The target, a DUF4178 domain-containing protein from Bacteroidota: MKVVKDGNININLIVEGEGLGELKFGLQREDVTSLLGEPDEKESFSYTESEEDETESWHFDELELSLGFDKEDDWRLVTIAITSADYQFLDFTPIGLSKEEFKSKLKDKGVDDLGFDDLSSSENPSHELIFSDKLGMNFWFDEDSLSEVQWSPHFIDDDTVKWPELK

The starting design, a 74-residue minibinder: MSEEERERVLRFGENLGMFVMFKEKMLLKKLIKEMKKMDEEQLEVLLEFFEKNNVPKREALIKAIKERLEEVRQ

Modelled complex:
């Protein structure tokens, strides 16, 4: 269990389409600051160099957690990424698994839509991605060891995000 | 197409290809929105970029660009 400043917020469980424990997609940046405090680093960028297309990424070093907020979605939380083995997905720890172990775990859970990309290069010779659009999740592997999990909210349709309900 | 326009298309391709945190549908949404602003020559530059660069979700991106090219060429 991860404990964050002056309160016990539970952020141990990766939940597809919803968030990381109590940290839900759809939270505003100010809500996240209230829950987690200030990040160690913030970055901004734009895909198109337009002010309408701006993304802000927050990095929490000790939590091994990164959060993405999009201007297009009213600066709501739209992506979460983790690299720590302290986080659980379903009933297992994803970080550290081999591709074979991971695929076996997901097959046992009935996930049948796994895609695969080999992003290896001379500078990064074992860098691979397993992904599921149904889950809305990316699973990165380095040297055949799961090294990063990334996920986003589901969509109601091609243009409409399905935001989790906030309490 | 001017050299500046070509460079903007290539920079968009690079920026989109570096978005490791987005799932396929979010990447496609960003791509489609930007492709609406592109003519056939710009789309061909963008397609060549993704054919030559190994980025996440490359096959889905290439498929979407080819579909848009068919629309523009009609």

The site spanned a set of target strands, bearing Val78, Thr79, Phe131 and Asn138, and neighbouring loops that supplied aromatic residues such as Tyr47 and Phe155 and acidic ones such as Glu49 and Glu72. The binder met this surface with its first two helices, the loop joining them (residues 19 to 23) and a later loop around Pro56. All structures described here, and all gains, losses and ties, were estimated by computation rather than measured.

The first candidate was F19L/I32R. In the starting design, Phe19 of the connecting loop lay against target Phe45 and Tyr47, while Ile32 in helix 2 made no lasting target contact. With these substitutions, predicted binding improved, and the candidate became the parent, the design on which further substitutions were made and judged. Leu19 kept the same aromatic partners, Arg32 grazed target Asp158, and binder Lys33 gained a salt bridge to target Asp53, although binder Val20 lost its contacts. Added positive charge may have suited the acidic surroundings, but neither substitution was tested alone.

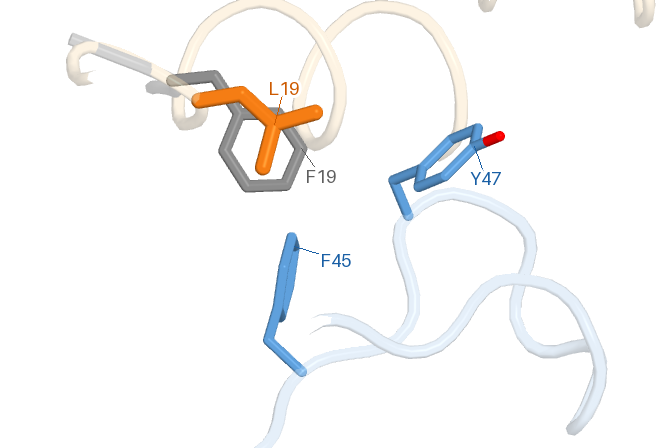
F19L beside target Phe45 and Tyr47, with the old side chain in gray, the new one in orange and target residues in blue. Dashes in these pictures mark polar contacts in a single prediction; the text follows the consensus of the predictions, so the two can differ.

K57H altered the later loop, where the lysine rested on target Phe131 and hydrogen-bonded to Asn138 and, through its backbone, to Asp117. According to the model, it likely enhanced binding greatly, and it was carried forward. His57 preserved those contacts and also reached target Leu129, suggesting that a compact ring with polar nitrogens could serve both packing and hydrogen bonding. Elsewhere, binder Lys25 and Arg32 formed salt bridges to target Asp133 and Asp158, respectively.

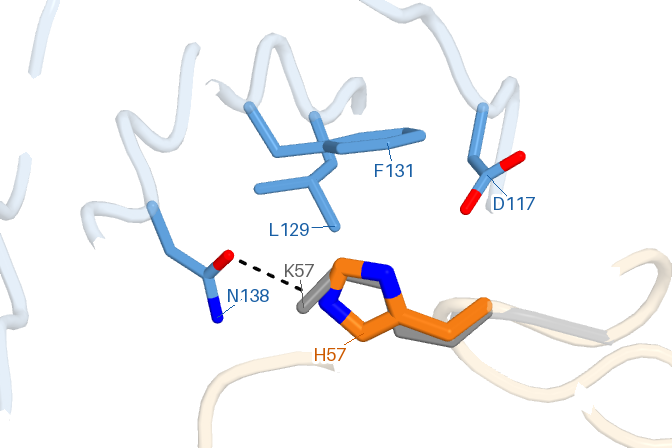
K57H with target Asp117, Leu129, Phe131 and Asn138.

E34K reversed the charge of a helix 2 glutamate that touched target Thr48 and sat near Asp53. Were it made, recognition was expected to deteriorate, so the parent stood. Lys34 only brushed Thr48, binder Asn15 lost its hydrogen bond to the backbone of target Tyr47, and binder Lys30 lost its salt bridge to target Glu72. These losses apparently outweighed any relief of charge repulsion.

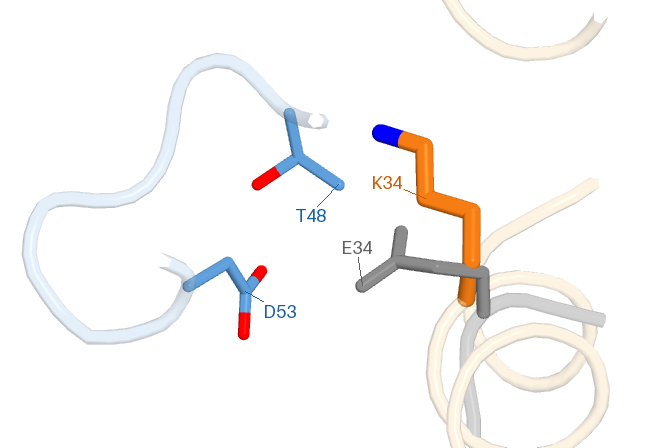
E34K with target Thr48 and Asp53.

K30R replaced a helix 2 lysine that lay along target Tyr47 and paired with Asp70 and Glu72. Against the parent, it was computed to be worse and was dropped. Arg30 hydrogen-bonded to Tyr47 and traded Glu72 for target Asp73. Meanwhile, binder Phe22 came away from target Asp70 and Val78, and binder Met21 lost its backbone hydrogen bond to target Thr79. The broader guanidinium group may have unsettled the connecting loop.

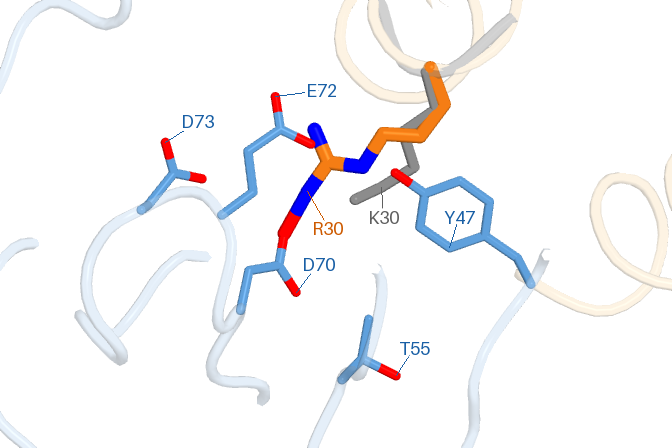
K30R with target Tyr47, Asp70, Glu72 and Asp73.

K30L/H57F changed the same lysine together with the histidine that contacted target Asp117, Leu129, Phe131 and Asn138. With this pair, modelled binding weakened sharply, and neither was kept. Both new side chains retained their packing, but Leu30 could form no salt bridges and Phe57 lost the hydrogen bond to Asn138. The connecting loop loosened as it had with K30R. Nonpolar contact seemed a poor replacement for polar pairing, though the cost could not be divided between the substitutions.

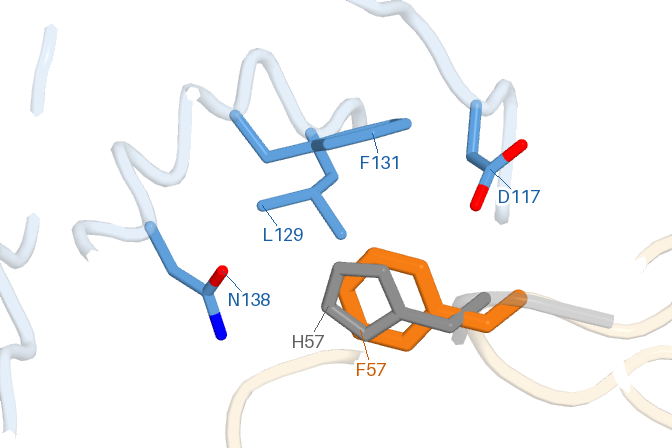
H57F with target Asp117, Leu129, Phe131 and Asn138.

F22I acted directly on the connecting loop, where the ring lay against target Asp70 and Val78. The model indicated that it likely diminished binding, and Phe22 stayed. Ile22 held the backbone hydrogen bond to target Asn138 but lost the side-chain packing, and binder Met21, Arg32 and His57 also shed contacts. A shorter, β-branched side chain probably could not fill the ring's place.

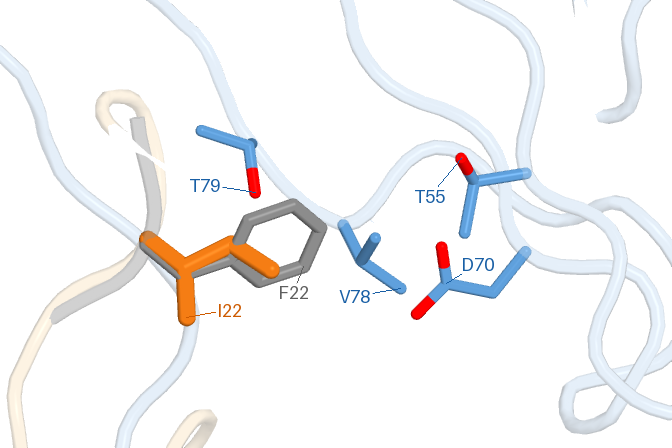
F22I with target Thr55, Asp70, Val78 and Thr79.

R11H exchanged a helix 1 arginine that formed a salt bridge with target Glu49. Recognition was predicted to continue essentially unaltered, and the parent was retained. His11 found no steady partner, while binder Arg8 settled against Glu49. Either the bridge contributed little or the nearby arginine compensated.

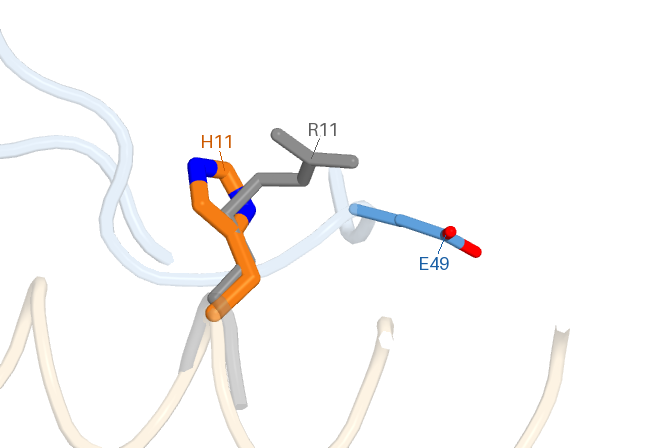
R11H with target Glu49.

K25R concerned a lysine early in helix 2 that touched target Phe155 and formed a salt bridge with Asp133. In the computed comparison, candidate and parent were about equivalent, so the parent remained. Arg25 kept those contacts and added a bridge to target Asp158, while binder His57 slipped off target Leu129. Further charge pairing here seemed to bring no net benefit.

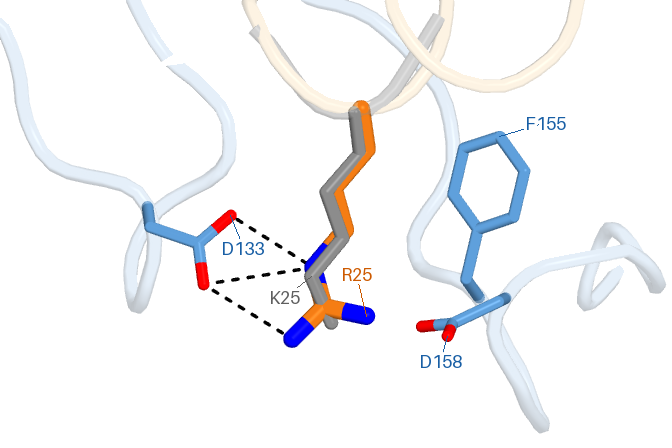
K25R with target Asp133, Phe155 and Asp158.

V20M lengthened a connecting-loop residue that engaged the target only through a backbone hydrogen bond to Gln150. With methionine there, predicted binding weakened, and valine was kept. The backbone bond survived, but the side chain gained nothing, and the links from binder Asn15 to target Tyr47 and from binder Arg32 to target Asp158 disappeared. The local contacts did not explain these more distant losses.

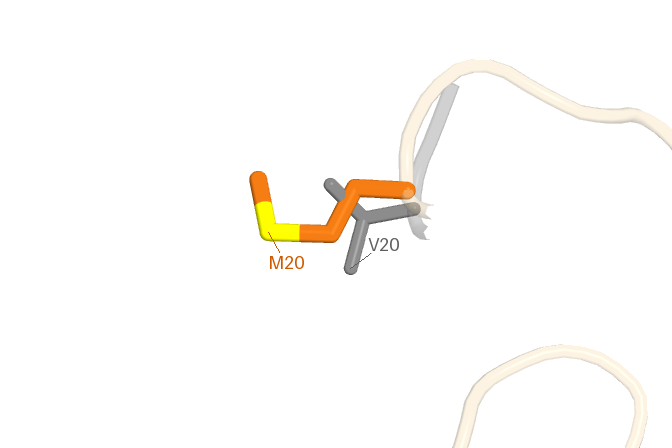
V20M, with no target residue near enough to be drawn.

F12W enlarged a helix 1 ring that leaned on target Tyr47 and Thr48. By the model's account, it likely reduced binding, and it was set aside. Trp12 touched only Thr48, binder Glu34 lost its own contact with that threonine, and binder Asn15 again lost its hydrogen bond. The bulkier indole may have shifted how the helix sat against this target loop.

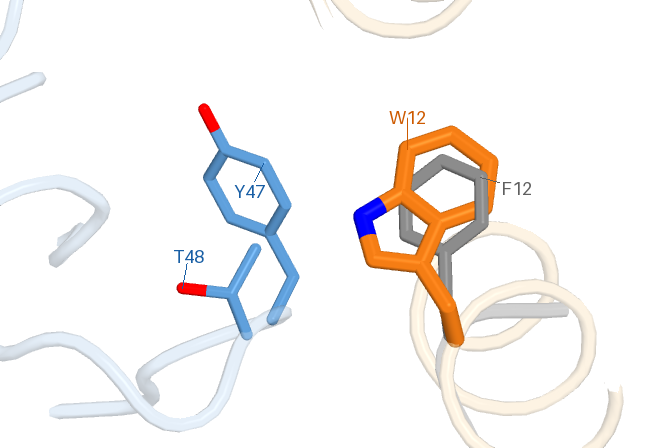
F12W with target Tyr47 and Thr48.

K29N/K30R changed adjacent lysines in helix 2. Lys29 had paired with target Asp73 and touched Phe155 and Asp159, while Lys30 had engaged target Tyr47, Asp70 and Glu72. Were both made, recognition was expected to deteriorate severely, and the parent stood. Asn29 gave up the salt bridge and hydrogen-bonded to the backbone of target Asp158. Arg30 bridged target Asp70, Glu72 and Asp73, yet binder Met21 and Phe22 lost the same contacts as with K30R alone. The steeper fall suggested that K29N added a cost, at least alongside Arg30.

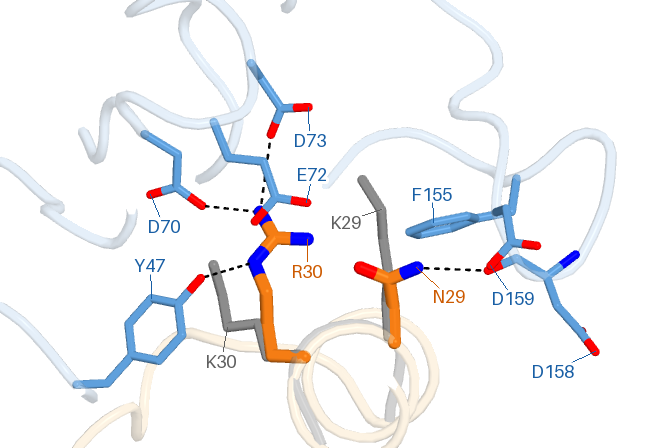
K29N/K30R with target Tyr47, Asp70, Glu72, Asp73, Phe155, Asp158 and Asp159.

K25Q removed the charge from the lysine that paired with target Asp133 and touched Phe155. Relative to the parent, it was computed to be better, and it was adopted. Gln25 maintained the packing and replaced the salt bridge with a hydrogen bond to the backbone of Asp133. Since arginine had only matched lysine, a neutral amide perhaps fitted better here, being less costly to withdraw from water than a charged group.

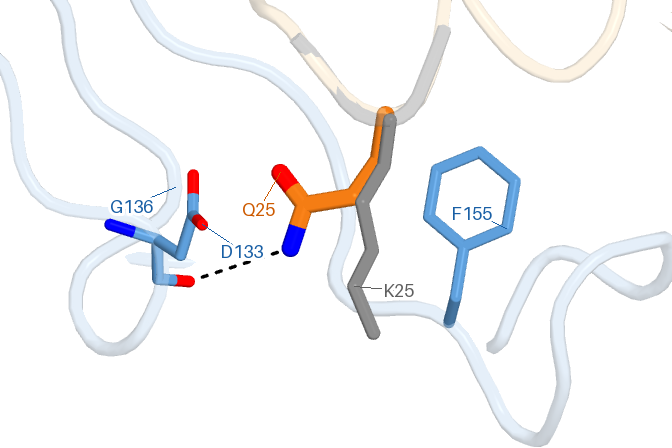
K25Q with target Asp133, Gly136 and Phe155.

K23P fell just before helix 2, where the lysine touched target Gly136, Ser152 and Phe155 and hydrogen-bonded to the backbone of Pro153. With proline, modelled binding improved, and this candidate became the parent. Pro23 lay against target Gly136, Trp151 and Ser152, while binder Phe22, Met26 and Lys29 gained contact with target Thr79, Ser152 and Val161, respectively. Proline's restricted backbone may have held the loop in a close-fitting shape, offsetting the loss of the lysine's hydrogen bond and that of binder Met21.

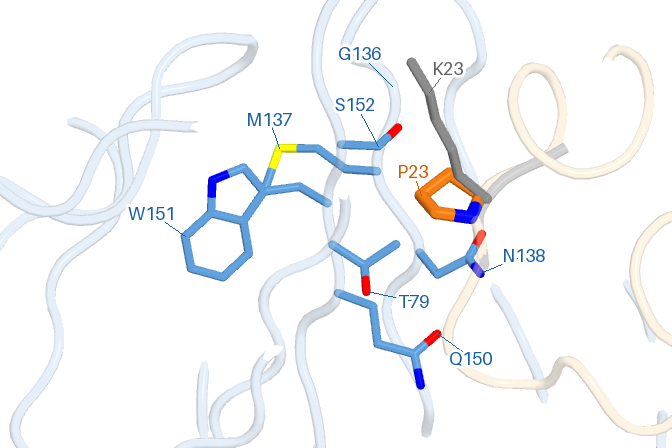
K23P with target residues including Gly136, Trp151 and Ser152.

M26Y replaced a helix 2 methionine nestled among target Val78, Ser152 and Phe155. From what the model said, it likely had little effect on binding, and it was not taken up. Tyr26 hydrogen-bonded to target Asp73 and reached Pro153 and Val161, but left Ser152, and binder Glu34 parted from target Thr48. There appeared to be room for a ring, with gains and losses roughly balanced.

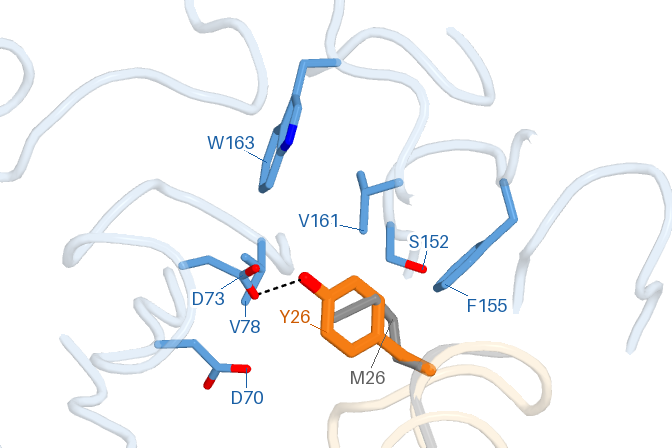
M26Y with target Asp73, Val78, Ser152, Phe155 and Val161.

V20S/R58A shrank the valine whose backbone bonded to target Gln150 and a helix 4 arginine that merely skimmed target Asp117. With both in place, recognition was expected to continue much as before, and the parent was unchanged. Ser20 and Ala58 reproduced those contacts. Neither original side chain seemed essential, and the contrast with V20M suggested that position 20 accepted a small residue more readily than a long one.

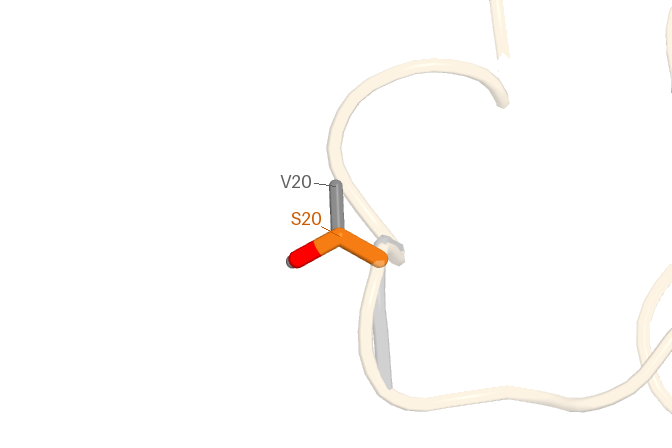
V20S, with no target residue within drawing range.

M21Q put an amide where the connecting loop's methionine lay across target Ser66, Leu67 and Ala81. The prediction placed it about level with the parent, which was retained. Gln21 made only glancing contact with target Thr55, Ser57, Thr79 and Gln150. The contacts left it unclear why the lost packing cost so little.

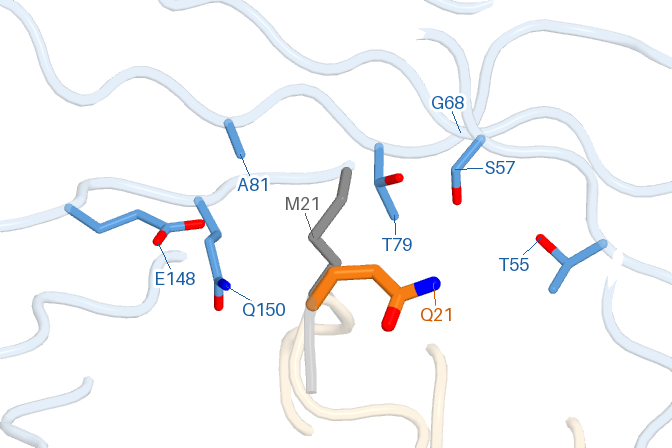
M21Q with target Thr55, Ser57, Thr79, Ala81 and Gln150.

K29R exchanged the helix 2 lysine that now paired with target Glu72 and Asp73 and touched Phe155 and Val161. With arginine, predicted binding held steady, and lysine stayed. Arg29 added a salt bridge to target Asp70 and touched Asp159 instead of Val161, while binder Phe22 lost contact with target Val78. Taken with K29N/K30R, this suggested that positive charge mattered more here than the group carrying it.

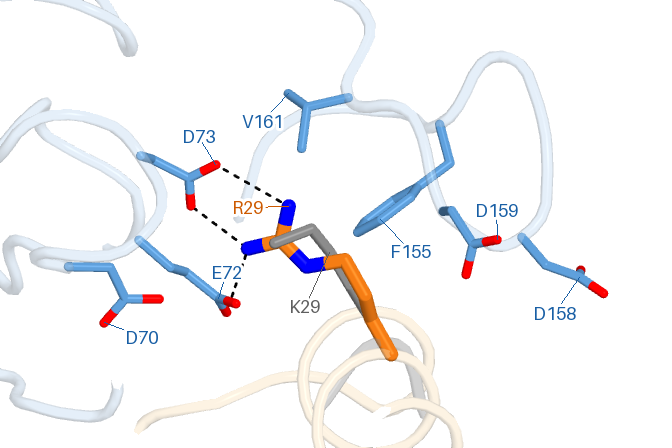
K29R with target Asp70, Glu72, Asp73, Phe155, Asp159 and Val161.

The best design overall carried F19L/K23P/K25Q/I32R/K57H. It was predicted to bind far better than the starting design, and its interface was modelled with confidence.

Its sequence: MSEEERERVLRFGENLGMLVMFPEQMLLKKLRKEMKKMDEEQLEVLLEFFEKNNVPHREALIKAIKERLEEVRQ

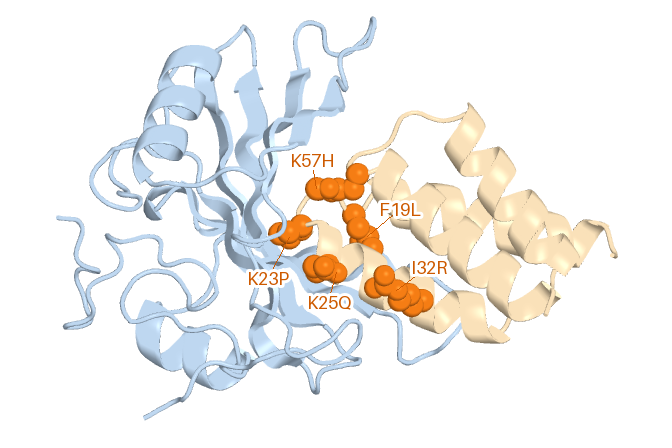
The whole final complex, with the target in pale blue, the binder in pale orange and side chains that differ from the start as orange spheres.

The predictions favored a binder whose connecting loop sat closely on the target's strands, with an aromatic Phe22 against target Val78 and a proline at position 23. In the later loop they favored His57, which combined packing on target Leu129 and Phe131 with a hydrogen bond to Asn138. Along helix 2 they preferred a neutral amide at 25, lysine specifically at 30, facing target Asp70 and Glu72, and probably a positive charge at 29. In helix 1, Phe12 was preferred to a larger ring, and every candidate that lost the hydrogen bond from binder Asn15 to target Tyr47 fared worse. The binder's Leu19 and Arg32 were supported only as a pair, while positions 11, 21, 26 and 58 tolerated the changes tried.

The predictions argued against a long side chain at binder position 20, isoleucine at 22, lysine at 34, and making 30 and 57 nonpolar together. Despite the site's many acidic residues, extra salt bridges were no assurance of better predicted binding, particularly when they came at the expense of the packing around binder Phe22.